The target is a YbaB/EbfC family DNA-binding protein from Nocardia, possibly a single domain of it.

Target sequence: MIESMDDLEGLVRRQLYRMQGFSEDVARVRAREVSEDGAIAVEVDGNGALRNLEFSGDISRMSPEEFERVLVDTANAAAQQAFARLSELITDFNGERSEQVGG

Starting design, an antibody Fv, with VH and VL each numbered sequentially: VH: QVQLQESGPGLVKPSETLSLTCTVSGGLSKKYYWSWIRQPPGKGLEWIGYILKKGRPNYNPSLKSRVTISVDTAKNQFSLNLNSVTAADTAVYYCARLPFNTVRYSKEYNDMRVWGQGTPVTVSS VL: DIVMTQSPLSLPVTPGEPASMSCRSSQSDGDNDFSAYLDWYLQKPGQSPQLLIYLASDRASGVSDRFSGSGSGTNFTLKISRVEAEDVGVYYCMQMGFQLTTFGPGTKVDIK

Predicted structure:
Amino acid sequence: MIESMDDLEGLVRRQLYRMQGFSEDVARVRAREVSEDGAIAVEVDGNGALRNLEFSGDISRMSPEEFERVLVDTANAAAQQAFARLSELITDFNGERSEQVGG
Amino acid sequence: QVQLQESGPGLVKPSETLSLTCTVSGGLSKKYYWSWIRQPPGKGLEWIGYILKKGRPNYNPSLKSRVTISVDTAKNQFSLNLNSVTAADTAVYYCARLPFNTVRYSKEYNDMRVWGQGTPVTVSS
Amino acid sequence: DIVMTQSPLSLPVTPGEPASMSCRSSQSDGDNDFSAYLDWYLQKPGQSPQLLIYLASDRASGVSDRFSGSGSGTNFTLKISRVEAEDVGVYYCMQMGFQLTTFGPGTKVDIK
């Protein structure tokens, strides 16, 4: 229950701090996947945007079709992990928010 | 629960080949570096190399001319061969499972690193 | 080749006091410094190395919050806020790149 201006300021300050922490956690989301053969590594951010792409010399032994398939599969796996982590962060943040507001 | 156990001879003669095997309880999983590391007496840790479940190795450039790492998925083992050994190769040899996939701030990530207990190898006449 | 250095190589400590050590890499990992694949390990006497910190700053499960890691790019720091007797051992940094992994030479922590 909010009974004074000081209590309201305290509540708002706590919520702003939580939002800043959440924003920082979201901005730090990175997922990196390496293909099973070790030839391709993909790193993405929380939006699934490409952040890093690395190839070993083993890619020279791949057909163009195999290269495209492995690259796309690796990138999709990285994006799925980044999205799963982002979803976890959102769920945790909403659970804390509901607890704070309800209390 | 994954456990790694090194095995092999503790004494090897100079100029011969050092051969070690790491047995992995729980099996060889994809997307890990199945690694060999050594530590000479009184010195620091030195990465030797790794192999993937699908058999692609990578080696420390300073050792690559003498090193072969191999995997036997049917036996859940990976092995180290180091040719033409000298006294400088005397060390405790560790096998380790090191992950190469990462998700930033995932607590489950830390359970992915597993080390063997280490096996001492002496190179001596 | 990646060359890792650690400073100091020997660090005498007093229980209850803070301690700090550093690790430097000759090469930054990735296109930018956000993806620091640097781990810190503690090797207690007679034991295998044990993970303390991964990805430069994340504590491994069961590791005391007295330990903290920081840094990016080529410079990394491990801090112990209050040293305990159980912290004695050699602390290694390890950079895990796409195809190559490199250990630092270690910082030996001993009680004074």

All structures and outcomes here are computed: each result is a predicted change in binding, not a measured one.

## Trial 1: VH Phe100Tyr/Tyr105Glu

Problem. Determine whether predicted binding rises after Phe100Tyr/Tyr105Glu, two replacements in CDR-H3 of VH.

Solution. No, it is predicted to stay about flat, and the incumbent stands. Phe100 packs on target Val34, and Tyr100 still does. Tyr105 packs on and hydrogen-bonds to target Arg28; Glu105 forms a salt bridge with Arg28 instead, but lies near target Asp25. The new attraction and the new repulsion may roughly cancel.

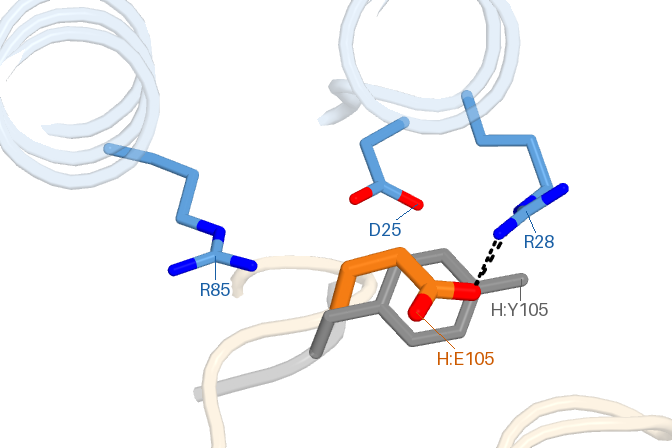
VH Tyr105Glu near target Asp25, Arg28 and Arg85, with the old side chain gray, the new one orange and the target's residues blue. In every panel, a dashed line is a polar contact in that particular model; the text goes by what most predictions agree on, which may be fewer bonds.

## Trial 2: VH Phe100Asn/Asn101His

Problem. How does the Phe100Asn/Asn101His candidate, with both replacements in CDR-H3 of VH, compare with the incumbent in predicted affinity?

Solution. It is predicted to fall short, and is dropped. In the incumbent, Phe100 packs on target Val34, while Asn101 hydrogen-bonds to target Glu33 and to the backbone of Val34. The model places neither new side chain reliably. Polar Asn100 is probably a poor partner for Val34, but the pair does not show which replacement matters more.

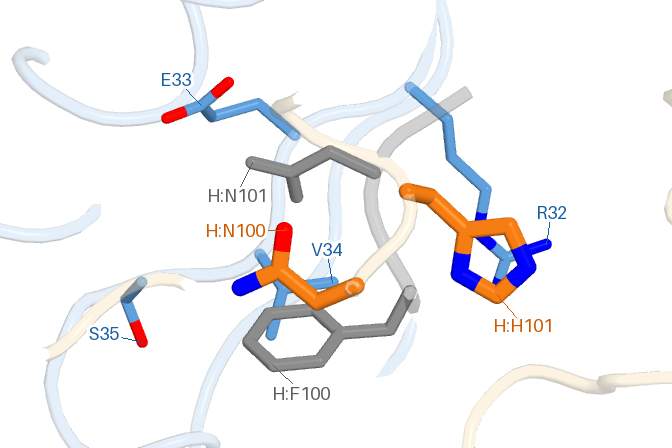
VH Phe100Asn and Asn101His near target Arg32, Glu33, Val34 and Ser35.

## Trial 3: VH Phe100Leu

Problem. Does the Phe100Leu candidate, changed only in CDR-H3 of VH, lose predicted affinity for the target?

Solution. No, predicted affinity is essentially preserved, though with no gain the incumbent stays. Phe100 packs on target Val34, and so does Leu100. Both side chains are hydrophobic, which is likely what this contact asks for; here the aromatic ring seems to add little.

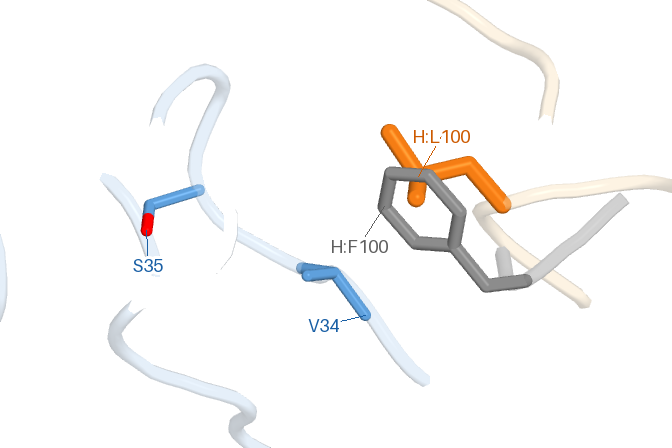
VH Phe100Leu near target Val34 and Ser35.

## Trial 4: VH Leu52Asn/Asn101Ile

Problem. Is Leu52Asn/Asn101Ile, one replacement in CDR-H2 and one in CDR-H3 of VH, predicted to be harmful or helpful?

Solution. Harmful, by the prediction, and neither replacement is kept. Leu52 packs on target Asp37; Asn52 instead hydrogen-bonds to the backbone of Glu36. Ile101 still packs on target Glu33 and adds Gln81, but loses Asn101's hydrogen bonds to Glu33 and to the backbone of Val34. A nonpolar side chain cannot replace those bonds, a likely part of the loss, though the two changes are not separated.

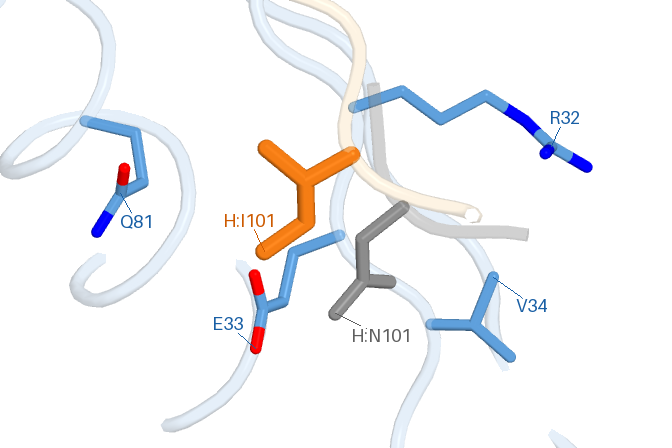
VH Asn101Ile near target Arg32, Glu33, Val34 and Gln81.

## Trial 5: VL Gly97Leu/Phe98Tyr

Problem. Is it true that Gly97Leu/Phe98Tyr, two neighboring replacements in CDR-L3 of VL, would leave predicted binding unaffected?

Solution. No, binding is predicted to drop, and the incumbent remains. Gly97 makes only slight contact with target Arg32, whereas Phe98 packs on target Ile40, Ala41, Glu54, Phe55 and Ser56. Neither Leu97 nor Tyr98 is placed with confidence. Leu97's added bulk may be a problem, but this pair alone cannot assign the blame.

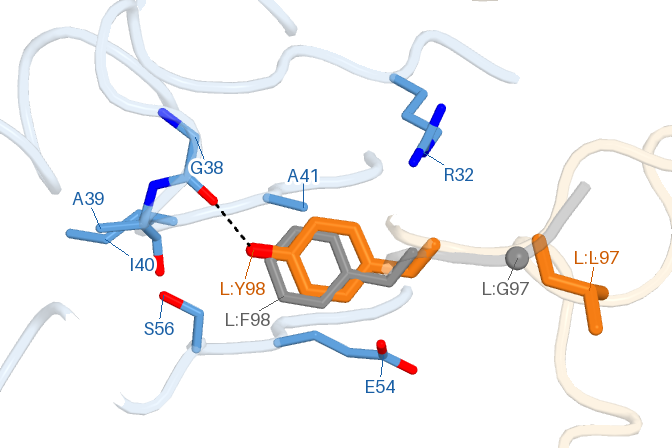
VL Gly97Leu and Phe98Tyr near target Arg32, Gly38, Ala39, Ile40, Ala41, Glu54 and Ser56.

## Trial 6: VH Lys54Arg

Problem. Does the Lys54Arg candidate, changed in CDR-H2 of VH, outperform the incumbent at predicted binding?

Solution. No, the two are predicted to perform alike, so Lys54 stays. Lys54 packs on target Glu36 and forms a salt bridge with it; Arg54 makes only light contact there. The weaker contact would suggest a loss that the prediction does not show. Keeping the positive charge near Glu36 may be enough.

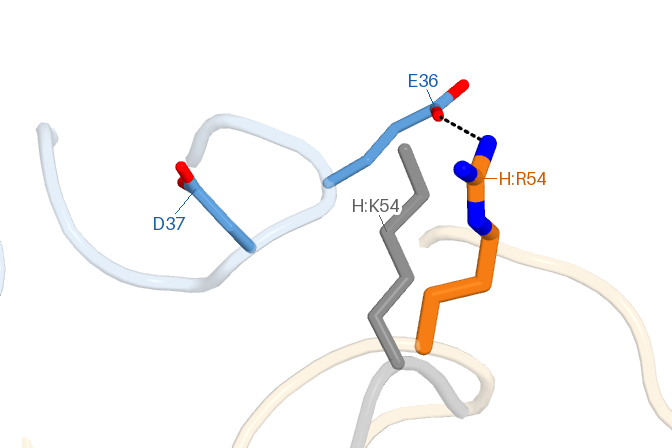
VH Lys54Arg near target Glu36 and Asp37.

## Trial 7: VL Phe98Asp

Problem. Determine whether predicted binding rises after Phe98Asp in CDR-L3 of VL.

Solution. No, it is predicted to fall by a large margin, and Phe98 is retained. Phe98 packs on target Ile40, Ala41, Glu54, Phe55 and Ser56. Asp98 has no reliable position in the model. A small, charged side chain probably cannot replace the ring's packing against this largely nonpolar patch.

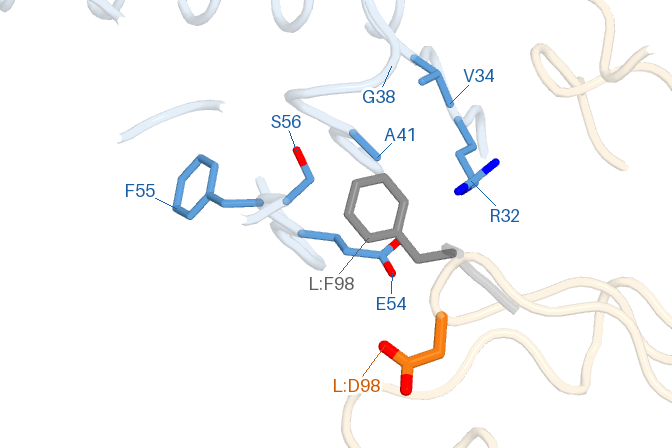
VL Phe98Asp near target Arg32, Val34, Gly38, Ala41, Glu54, Phe55 and Ser56.

## Trial 8: VL Phe98Glu

Problem. How does the Phe98Glu candidate, with its replacement at the same CDR-L3 position of VL, compare with the incumbent in predicted affinity?

Solution. It is predicted to fall far short, and is set aside. Glu98 is longer than Asp98, yet it too lacks a dependable placement where Phe98 packs from target Ile40 to Ser56. Extra length does not rescue the prediction, which suggests that the missing nonpolar ring matters more than reach.

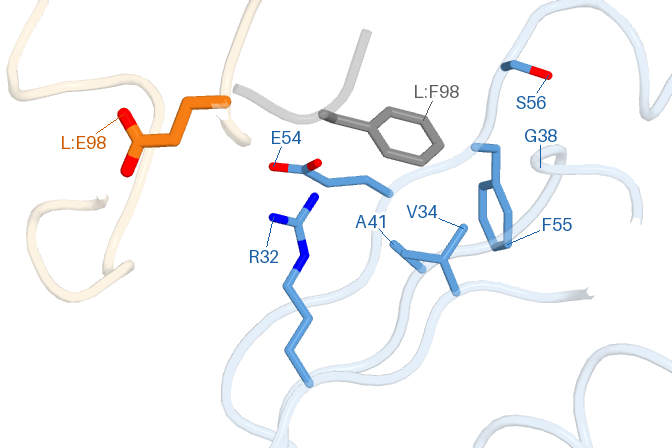
VL Phe98Glu laid onto the earlier design's pose, near target Arg32, Val34, Gly38, Ala41, Glu54, Phe55 and Ser56.

## Trial 9: VH Val103Trp with VL Phe98Arg

Problem. Does the candidate carrying VH Val103Trp in CDR-H3 and VL Phe98Arg in CDR-L3 lose predicted affinity for the target?

Solution. Yes, much of it is predicted to be lost, and the incumbent is unchanged. Val103 packs on target Gln81 and Arg85, and Phe98 on its usual patch; neither replacement is placed confidently. Arg98 is positive, with target Glu54 nearby, yet the result is still poor. That fits a need for aromatic packing at VL 98, although Trp103 may share the blame.

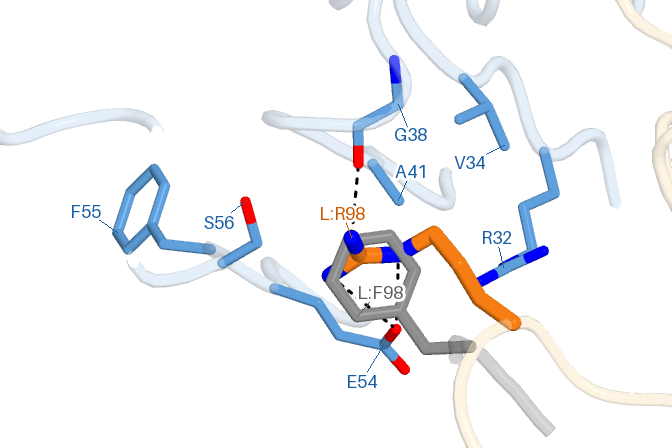
VL Phe98Arg near target Arg32, Val34, Gly38, Ala41, Glu54, Phe55 and Ser56.

## Trial 10: VH Arg104Pro with VL Gln99Gly

Problem. Is the combination of VH Arg104Pro in CDR-H3 and VL Gln99Gly in CDR-L3 predicted to be harmful or helpful?

Solution. Harmful, by the prediction, so both are discarded. Arg104 packs on target Arg30 and shares a backbone-to-backbone hydrogen bond with it; Gln99 only grazes target Ser56. Pro104 and Gly99 hold no lasting contact. VH Thr102 also loses its backbone bond to target Arg32. The smaller side chains offer less to pack with, a plausible cause, but the pair leaves their shares unknown.

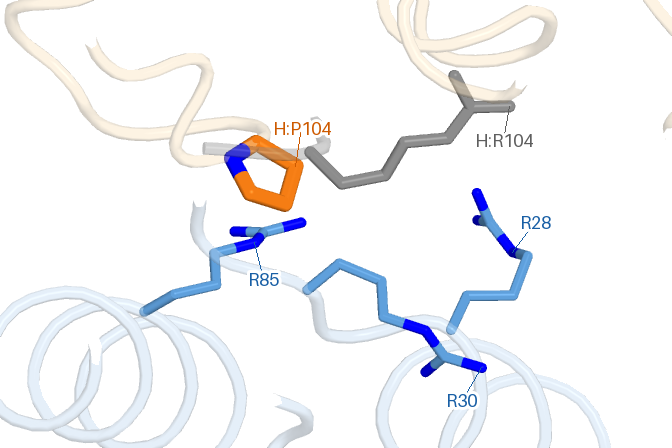
VH Arg104Pro near target Arg28, Arg30 and Arg85.

## Trial 11: VL Phe98Tyr

Problem. Is it true that Phe98Tyr alone, in CDR-L3 of VL, would leave predicted binding unaffected?

Solution. No, binding is predicted to rise, and Tyr98 joins the incumbent. The ring still packs on target Ala41, Glu54 and Phe55, and now touches Val34 and Gly38. Its side chain also hydrogen-bonds to the backbones of Gly38, Ala39 and Ser56. The added hydroxyl probably supplies what Phe98 lacked. Compared with Trial 5, which started from the same design, this result points to Gly97Leu as the damaging partner there.

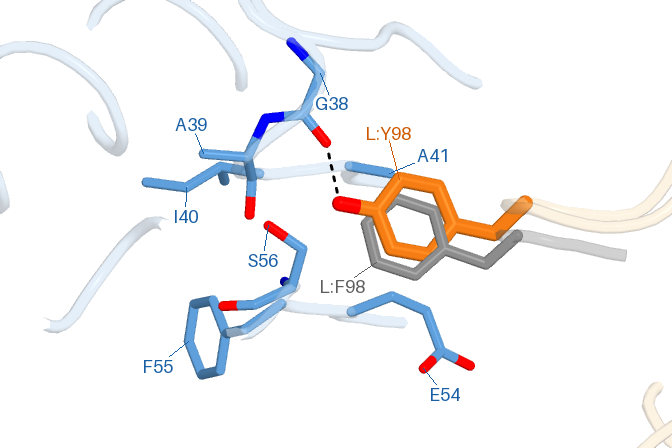
VL Phe98Tyr near target Gly38, Ala39, Ile40, Ala41, Glu54, Phe55 and Ser56.

## Trial 12: VL Tyr37Gln/Tyr98Phe

Problem. Does the Tyr37Gln/Tyr98Phe candidate, with replacements in CDR-L1 and CDR-L3 of VL, outperform the incumbent at predicted binding?

Solution. No, it is predicted to underperform, and both tyrosines stay. Gln37 still packs on target Arg32, as Tyr37 does. Phe98 keeps broad packing, including target Ala41, Glu54 and Phe55, but gives up the hydrogen bonds to the backbones of Gly38, Ala39 and Ser56. Losing that polar group is a likely contributor; the effect of Gln37 is not isolated.

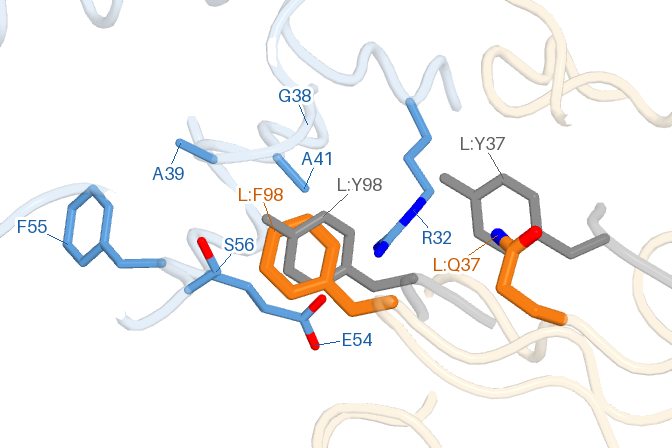
VL Tyr37Gln and Tyr98Phe near target Arg32, Gly38, Ala39, Ala41, Glu54, Phe55 and Ser56.

## Trial 13: VH Thr102Ser/Arg104Pro

Problem. Determine whether predicted binding rises after Thr102Ser/Arg104Pro, both in CDR-H3 of VH.

Solution. Yes, it is predicted to rise, and both replacements are carried forward. Thr102 hydrogen-bonds to the backbone of target Arg32, while Ser102 makes only light contacts around it. Arg104 now sits near target Arg85, like charge beside like; Pro104 touches nothing steadily. Removing that repulsion may help, though the pair does not prove it. Arg104Pro fared badly in Trial 10, but there it came with Gln99Gly and in an earlier incumbent.

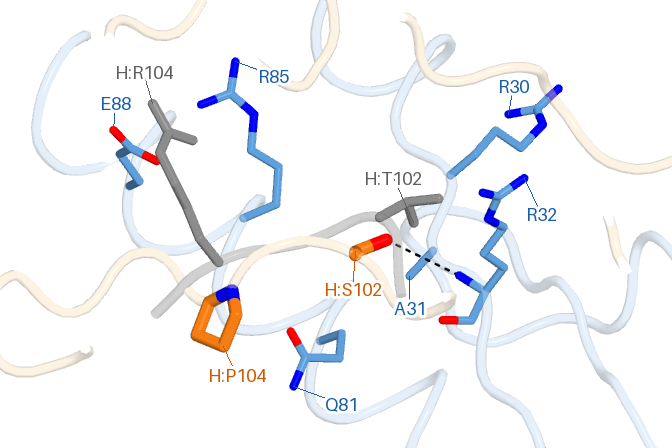
VH Thr102Ser and Arg104Pro near target Arg30, Ala31, Arg32, Gln81, Arg85 and Glu88.

## Trial 14: VL Tyr98Phe

Problem. How does the Tyr98Phe candidate, changed only in CDR-L3 of VL, compare with the incumbent in predicted affinity?

Solution. It is predicted to fall far short, so Tyr98 stays. Tyr98 packs on target Ala41 and Glu54 and hydrogen-bonds to the backbones of Gly38 and Ala39. Phe98 keeps the packing and adds Phe55, but makes no such bonds. With only the hydroxyl removed, its polarity is the likeliest source of the predicted difference.

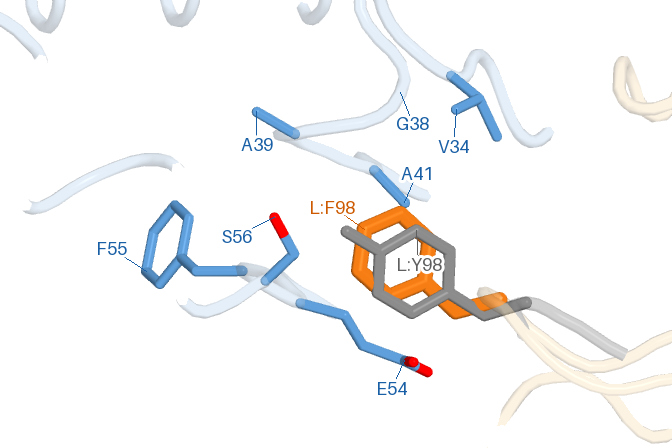
VL Tyr98Phe near target Val34, Gly38, Ala39, Ala41, Glu54, Phe55 and Ser56.

## Trial 15: VH Leu52Tyr/Pro104Gln

Problem. Does the Leu52Tyr/Pro104Gln candidate, with replacements in CDR-H2 and CDR-H3 of VH, lose predicted affinity for the target?

Solution. Yes, a large loss is predicted, and the incumbent holds. Leu52 lightly touches target Ser35 through Gly38; Tyr52 reaches only Glu36 and Gly38. Gln104 does gain packing and a backbone-to-backbone hydrogen bond with target Arg30. Elsewhere, VH Phe100 loses its backbone bond to target Arg32, and VL Tyr37 its bond to the backbone of Arg30. Tyr52's bulk may disturb the fit, but the contacts do not settle which replacement is responsible.

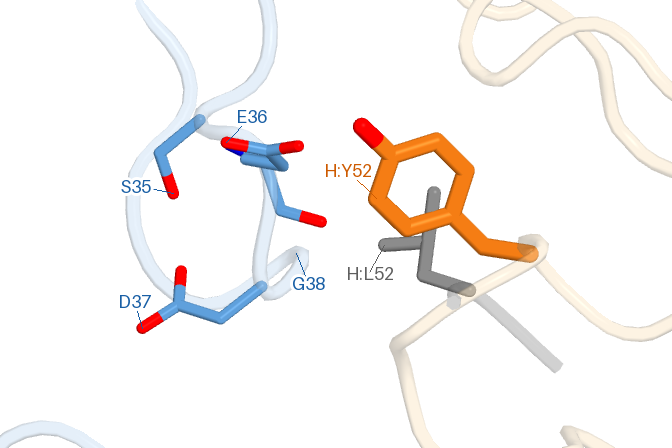
VH Leu52Tyr near target Ser35, Glu36, Asp37 and Gly38.

## Trial 16: VH Lys54Asn with VL Tyr37Arg

Problem. Is the combination of VH Lys54Asn in CDR-H2 and VL Tyr37Arg in CDR-L1 predicted to be harmful or helpful?

Solution. Harmful, and severely so by the prediction; neither is kept. Lys54 forms a salt bridge with target Glu36. Tyr37 packs on target Arg32 and hydrogen-bonds to the backbone of Arg30. Neither new side chain is placed reliably. Charge offers a likely reason: Asn54 gives up an attraction, and Arg37 brings positive charge toward two arginines. Their separate effects remain unknown.

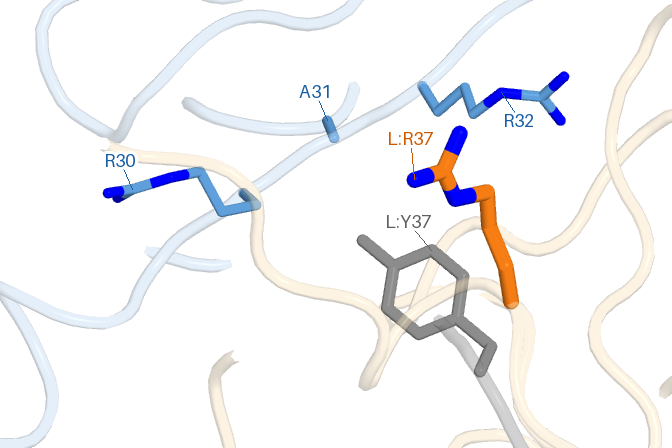
VL Tyr37Arg near target Arg30, Ala31 and Arg32.

## Trial 17: VH Tyr105Gly

Problem. Is it true that Tyr105Gly, in CDR-H3 of VH, would leave predicted binding unaffected?

Solution. No, binding is predicted to rise, and Gly105 enters the incumbent. Tyr105 packs on target Ala84; Gly105 instead makes a hydrogen bond from its backbone to Arg85. Nearby, Val103 gains packing on target Ala31 and Arg85, and Ser106 hydrogen-bonds to Glu88. These gains outweigh, in the prediction, a lost salt bridge between VH Lys31 and target Glu33. Removing a bulky side chain may let the loop sit better.

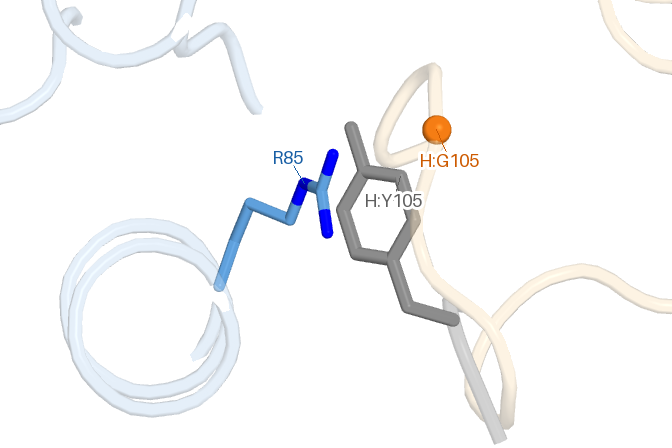
VH Tyr105Gly near target Arg85, with the old binder laid onto the new pose.

## The overall best

The last incumbent is the overall best, and is predicted to bind far better than the starting design. It carries VL Phe98Tyr and VH Thr102Ser, Arg104Pro and Tyr105Gly.

Final design: VH: QVQLQESGPGLVKPSETLSLTCTVSGGLSKKYYWSWIRQPPGKGLEWIGYILKKGRPNYNPSLKSRVTISVDTAKNQFSLNLNSVTAADTAVYYCARLPFNSVPGSKEYNDMRVWGQGTPVTVSS VL: DIVMTQSPLSLPVTPGEPASMSCRSSQSDGDNDFSAYLDWYLQKPGQSPQLLIYLASDRASGVSDRFSGSGSGTNFTLKISRVEAEDVGVYYCMQMGYQLTTFGPGTKVDIK

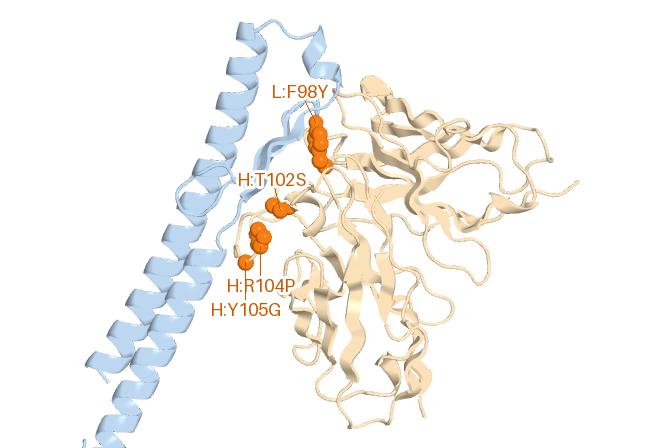
The whole final complex, with the target pale blue, the binder pale orange and the side chains that differ from the start shown as orange spheres.

## What this target wants from a binder

The predictions favor, above all, a tyrosine at VL 98: an aromatic ring for the patch around target Ala41, Glu54 and Phe55, plus a hydroxyl for the backbone near Gly38 and Ala39. Phe keeps only the first. Asp and Glu are predicted to be very poor, as is Arg in its one pairing. Beside it, Gly97 is best left small.

In CDR-H3 of VH, position 100 favors a hydrophobic side chain against target Val34, with Phe and Leu predicted to be equivalent. Asn101 suits target Glu33 and the Val34 backbone; His and Ile appear only in losing pairs, so the case against them is suggestive. Near target Arg85, the predictions favor a compact Gly105 and, less certainly, Pro104 over Arg104.

Acidic Glu36 favors positive charge at VH 54, where Lys and Arg are predicted to be equal and Asn is doubtful. Lys30 contacts Glu36 too, while Arg56 and Lys107 form modelled salt bridges with target Asp58 and Asp92; none of these three was varied. VL Tyr37 also looks worth keeping beside target Arg32, since Gln and Arg both came in losing pairs.

What to avoid, on these predictions, is charge in the VL 98 patch, added bulk at VL 97 and, more tentatively, extra positive charge facing the target's arginines.